# Editing a nanobody against a MarR-type protein

The target is an HTH marR-type domain-containing protein from Bacillales.

Target sequence: MQQTSIFKLIHAIEFMNNENIKRFTKAFPYPLGISPILVLGELQTKGPQKQVELAETVGYTKGAMTSIASKLVNLGLVERLYDENDHRTIRLNITAEGEKALIIAHEIGKKVFMELFEVLSEEEINQYLRIQEKLVNGIQSRK

Starting nanobody, numbered sequentially rather than by an antibody scheme: EVQLVESGGGLVQAGGSLRLSCVASGISSGLEFMAWYRQPPGNERDWVATIVGENTLYADSVKGRFTVSRDNAKNTLYLQMNSLEPEDTATYYCWDFEDEIWGQGTLVTVSS

None of these binders was made or tested, and all structures and binding effects are computed predictions.

## The edges of CDR1 and CDR3

Ser29, in the binder's CDR1, makes no lasting contact with the target. Is the binder predicted to attach better after Ser29→Ala? No, about as before. Alanine makes no lasting contact either, so the hydroxyl seems to matter little. The starting sequence remains the working design.

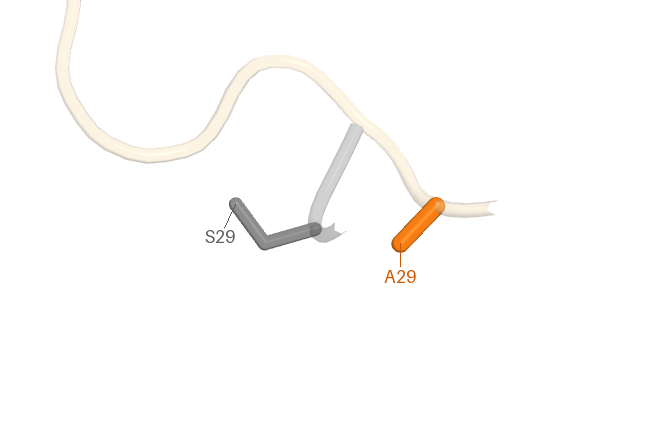
Ser29→Ala, with the old side chain gray and the new one orange; target residues, blue in these close-ups, are too distant to be drawn here. Dashes in these pictures mark polar contacts in a single prediction; only those that persist from model to model count as bonds in the text.

The binder's Glu98, in CDR3, forms a salt bridge with target Lys111 but sits near the similarly charged Glu115. Does Glu98→Gln cost any predicted binding? No, binding holds, though the edit is not kept. Glutamine only grazes target Arg23 and Glu115. Losing an attraction and a repulsion together may roughly cancel out.

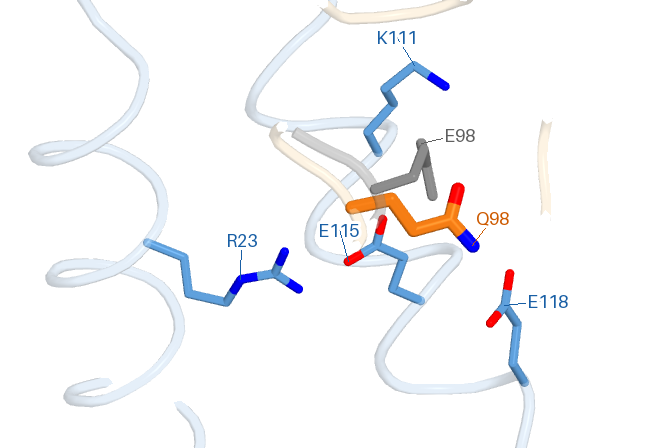
Glu98→Gln with target Arg23, Lys111, Glu115 and Glu118.

## Packing in CDR2 and CDR3

Leu57, in the binder's CDR2, nestles among target Tyr30, Lys100, Ala101 and Ile104. Does Leu57→Tyr make a weaker binder? Yes, it is predicted to be weaker. The variant cannot be placed reliably on the target, so its contacts are unknown. A rigid aromatic ring may be too bulky for this spot.

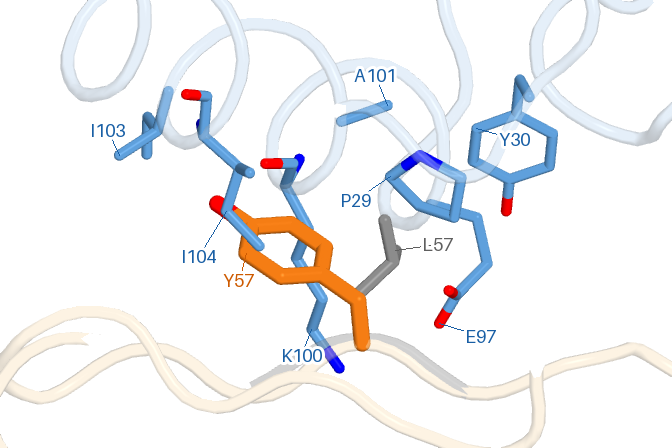
Leu57→Tyr laid onto the earlier design's pose, with target residues including Tyr30, Lys100, Ala101 and Ile104.

The binder's Val52, also in CDR2, rests against Ile104 and Glu107 on a target helix. Is the Val52→Leu variant predicted to be the better binder? No, it is predicted to be worse, and its placement is uncertain. Leucine is also hydrophobic but reaches farther, which suggests that room against the helix is limited.

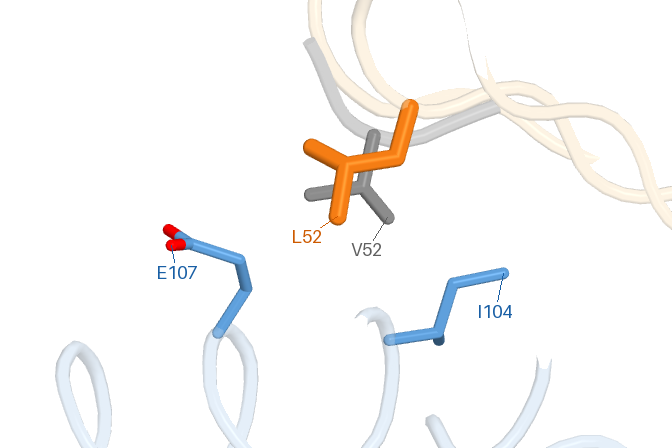
Val52→Leu with target Ile104 and Glu107.

Nearby, the binder's Asn55 leans on target Ile103. Does Asn55→Gln impair binding? Yes, in the prediction it does, and no dependable binding arrangement emerges. The amide is preserved on a longer side chain, so length or the shape of the CDR2 turn may matter, though there are no contacts to confirm this.

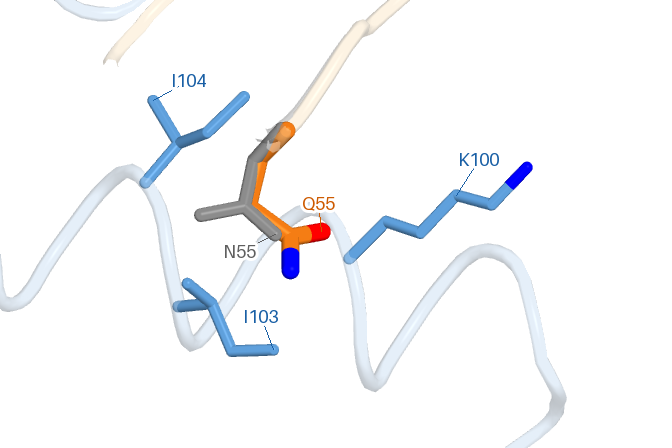
Asn55→Gln laid onto the earlier design's pose, with target Lys100, Ile103 and Ile104.

Trp95, at the base of the binder's CDR3, touches target Ala27. Would you expect the binder to attach better after Trp95→Glu? It is predicted to attach less well, with no clear placement. A charged carboxylate is a poor partner for alanine's methyl group, and the lost ring may also have supported the binder's own loops.

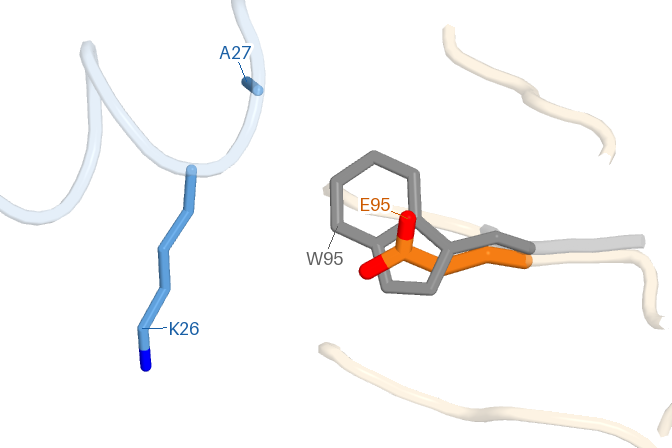
Trp95→Glu with target Lys26 and Ala27.

Return to the binder's Leu57, set among target Tyr30, Lys100, Ala101 and Ile104. Does Leu57→Met cost anything? Yes, predicted binding falls, and the variant's position is again uncertain. Since flexible methionine and aromatic tyrosine both fall short, the site probably favors leucine's compact, branched shape. The working design is still the starting sequence.

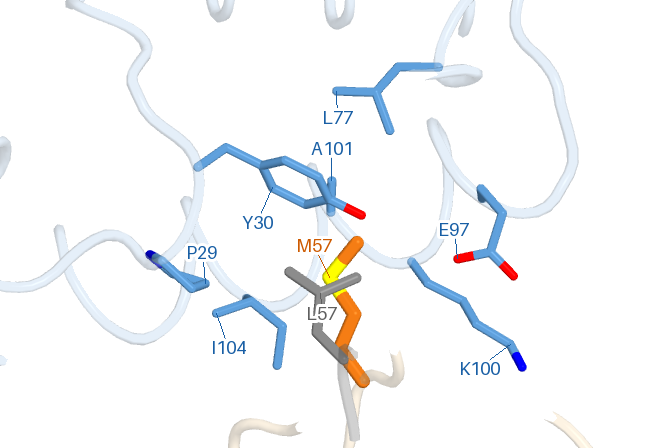
Leu57→Met with target residues including Tyr30, Lys100, Ala101 and Ile104.

The binder's Phe97, in CDR3, lies against target Arg23, Ala27 and Lys111, and its backbone forms a hydrogen bond with Arg23. Does Phe97→Leu make a weaker binder? No, it is predicted to be stronger, and the edit enters the working design.

Leucine keeps the hydrogen bond and the Ala27 contact, and it meets target Ile108 instead of packing against Arg23 and Lys111. The smaller side chain may fit this nonpolar patch more closely. Elsewhere, binder Asn55 gains contact with target Ile104 and binder Glu98 with target Lys111, while binder Lys63 stops packing against target Glu97.

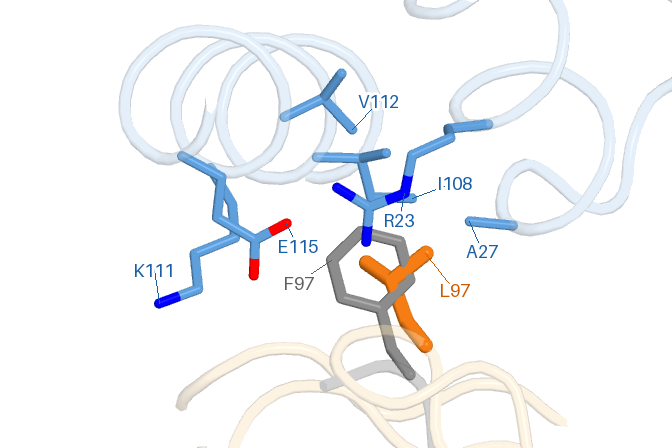
Phe97→Leu with target residues including Arg23, Ala27, Ile108 and Lys111.

## Around the target's Glu107, Arg23 and Lys26

Gly53, in the binder's CDR2, has no persistent contact with the target. Is the Gly53→Asn variant predicted to be the better binder? Yes, and Asn53 joins Leu97 in the working design. The new residue forms a hydrogen bond with target Glu107. A neutral amide can donate such a bond to a carboxylate, which plausibly explains the gain.

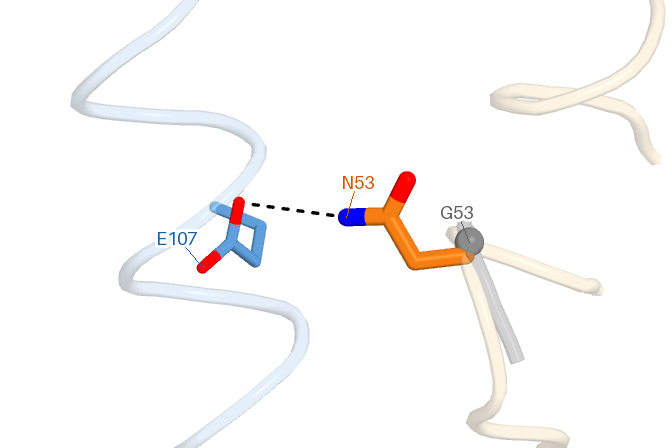
Gly53→Asn with target Glu107.

The binder's Glu100, in CDR3, pairs its negative charge with target Arg23 and Lys26. Does Glu100→Arg impair binding? Yes, predicted binding is severely impaired, and the variant has no trustworthy placement. Reversing the charge probably replaces attraction with repulsion at this positive patch.

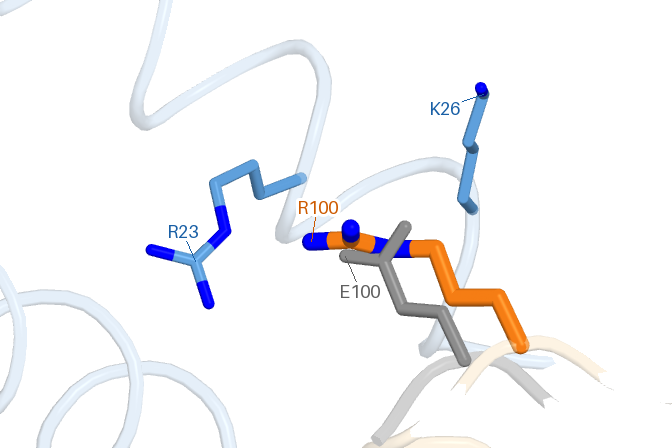
Glu100→Arg with target Arg23 and Lys26.

Consider again the binder's Val52, which sits against target Ile104 and Glu107. Is the binder predicted to attach better after Val52→Tyr? No, far less well, and where it would sit is unclear. Leucine brought a loss here and the larger tyrosine a greater one, consistent with a tight space that suits a small side chain.

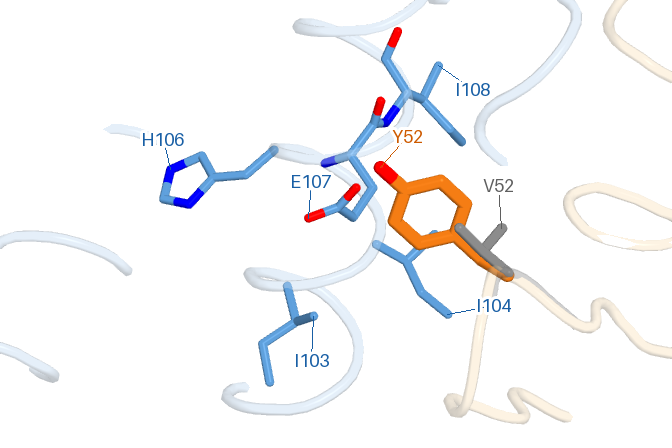
Val52→Tyr laid onto the earlier design's pose, with target residues including Ile104, Glu107 and Ile108.

In the working design, the ring of CDR1 residue Phe33 spans target Glu107, Ile108 and Lys111. Does Phe33→Leu cost any binding? Yes, the prediction is a loss.

Leucine retains only Lys111, and binder Leu97 also loses touch with target Ile108. A new salt bridge from binder Glu32 to target Lys111 does not make up the difference. The substitution that helped at position 97 hurts here, probably because this spot needs the ring's breadth.

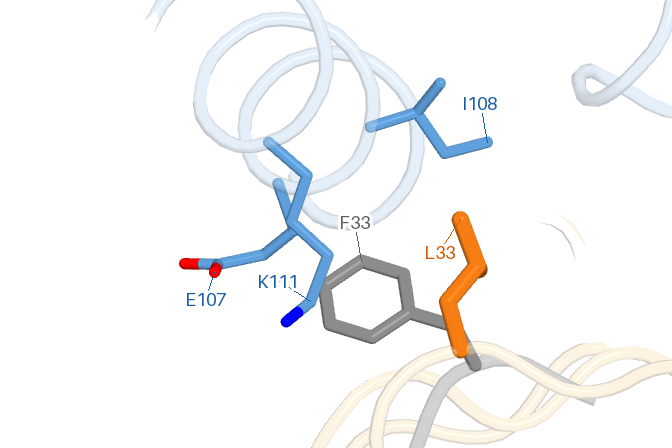
Phe33→Leu with target Glu107, Ile108 and Lys111.

The binder's Asn53 is hydrogen-bonded to target Glu107. Does Asn53→Asp make a weaker binder? Yes, it is predicted to be weaker, so asparagine stays. Aspartate has nearly the same shape, but the hydrogen bond disappears and a negative charge now lies beside Glu107. This points to the neutral amide, rather than added bulk, as the useful feature.

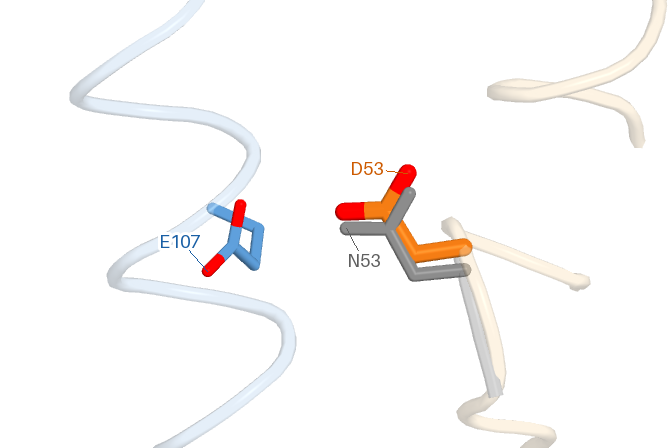
Asn53→Asp with target Glu107.

The binder's Glu100 still forms salt bridges with target Arg23 and Lys26. Is the Glu100→His variant predicted to be the better binder? No, it is predicted to be worse. Histidine manages a hydrogen bond to Arg23 but no salt bridge. The order of glutamate, then mostly neutral histidine, then arginine suggests that charge governs this position.

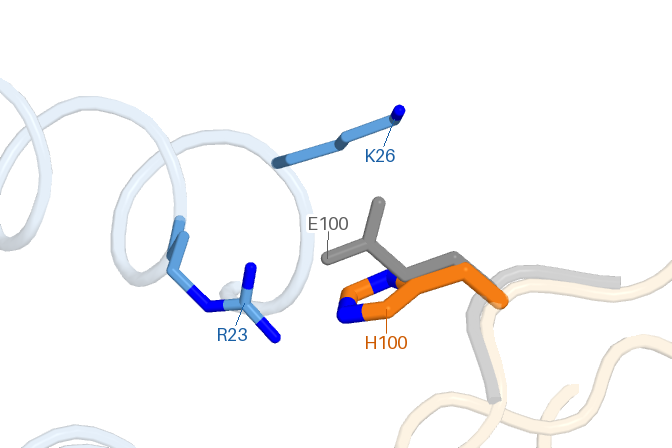
Glu100→His with target Arg23 and Lys26.

## The CDR2 backbone and the Glu115 edge

Tyr58, beside Leu57 in the binder's CDR2, has no stable contact with the target. Does Tyr58→Pro impair binding? Yes, the predicted loss is large.

Proline makes no stable contact either, and binder Asn55 loses its contact with target Ile104, which hardly explains so large a drop. Proline restricts the backbone and lacks an amide hydrogen, so it may distort the strand that positions CDR2.

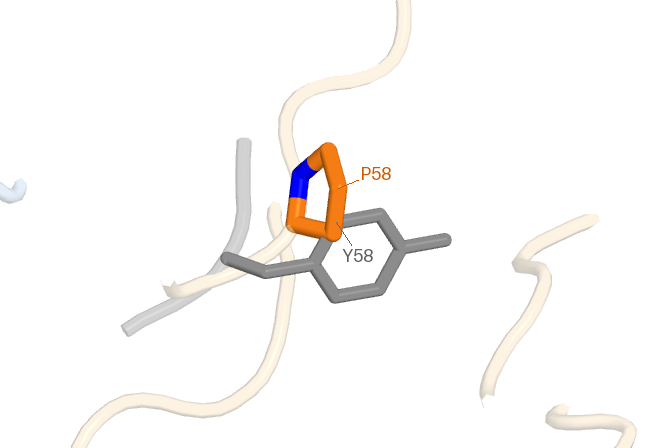
Tyr58→Pro, with no target residue near enough to be drawn.

The binder's Glu98 now lies along target Lys111 as well as forming a salt bridge with it, and remains near Glu115. Would you expect the binder to attach better after Glu98→Ile? It is predicted to attach far better, and Ile98 joins Asn53 and Leu97 in the working design.

Isoleucine stays against Lys111, and its backbone forms a hydrogen bond with target Arg23. In CDR2, Val52 gains contact with target Ile108 and the Thr56 backbone forms a hydrogen bond with target Lys100, while Asn55 leaves target Ile103.

Glutamine also removed the charge, in the starting design, without a gain, so relief from Glu115 is probably not the whole reason. Hydrophobic contact with the carbon chain of Lys111 and a small resettling of the binder may both contribute.

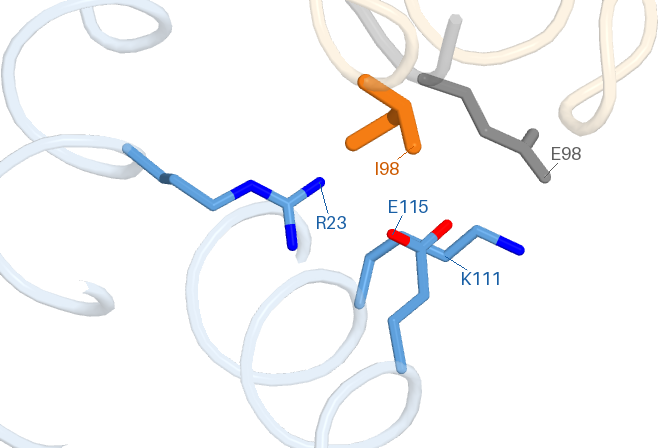
Glu98→Ile with target Arg23, Lys111 and Glu115.

Ser28, in the binder's CDR1, just brushes target Glu115. Does Ser28→His cost anything? No, predicted binding holds about level, and the working design keeps serine. Histidine makes no lasting target contact, so this position, like its neighbor 29, appears peripheral.

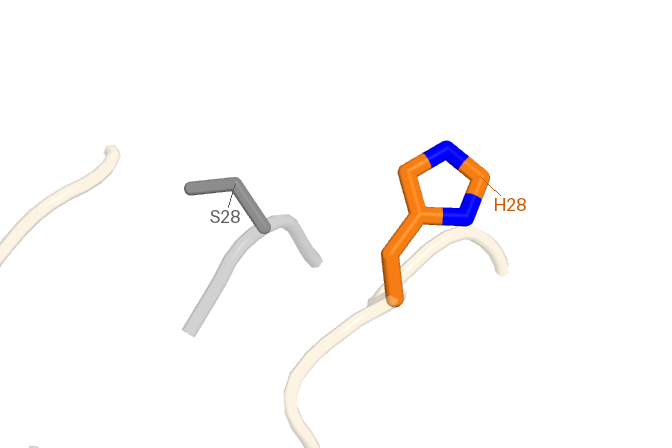
Ser28→His, with the old binder laid onto the new pose and no target residue near enough to be drawn.

## The whole interface

The best design carries Gly53→Asn + Phe97→Leu + Glu98→Ile. It is predicted to bind far better than the starting nanobody, and its interface is modelled with confidence.

Final sequence: EVQLVESGGGLVQAGGSLRLSCVASGISSGLEFMAWYRQPPGNERDWVATIVNENTLYADSVKGRFTVSRDNAKNTLYLQMNSLEPEDTATYYCWDLIDEIWGQGTLVTVSS

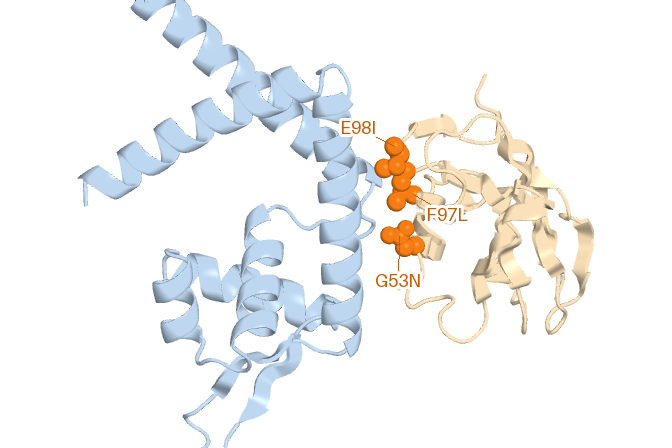
The final complex, with the target pale blue, the binder pale orange and the side chains that differ from the start as orange spheres.

The predictions favor closely fitted hydrophobic side chains against the target's Tyr30, Ala27, Ile104 and Ile108. On the binder, that means a broad ring at 33, a small valine at 52 and leucines at 57 and 97. Isoleucine at 98 suits target Lys111 better than a salt bridge does. In the framework, Trp47 lies against target Pro29 and Tyr30 and Lys63 pairs with target Glu97, though neither was varied.

Among polar contacts, the predictions favor a neutral hydrogen-bond donor at binder position 53, facing target Glu107, and a negative charge at binder position 100, facing target Arg23 and Lys26. They also favor keeping the binder's Asn55, Tyr58 and Trp95. They disfavor longer or bulkier side chains at 52, 55 and 57, an acid at 53 or 95, proline at 58 and a positive charge at 100.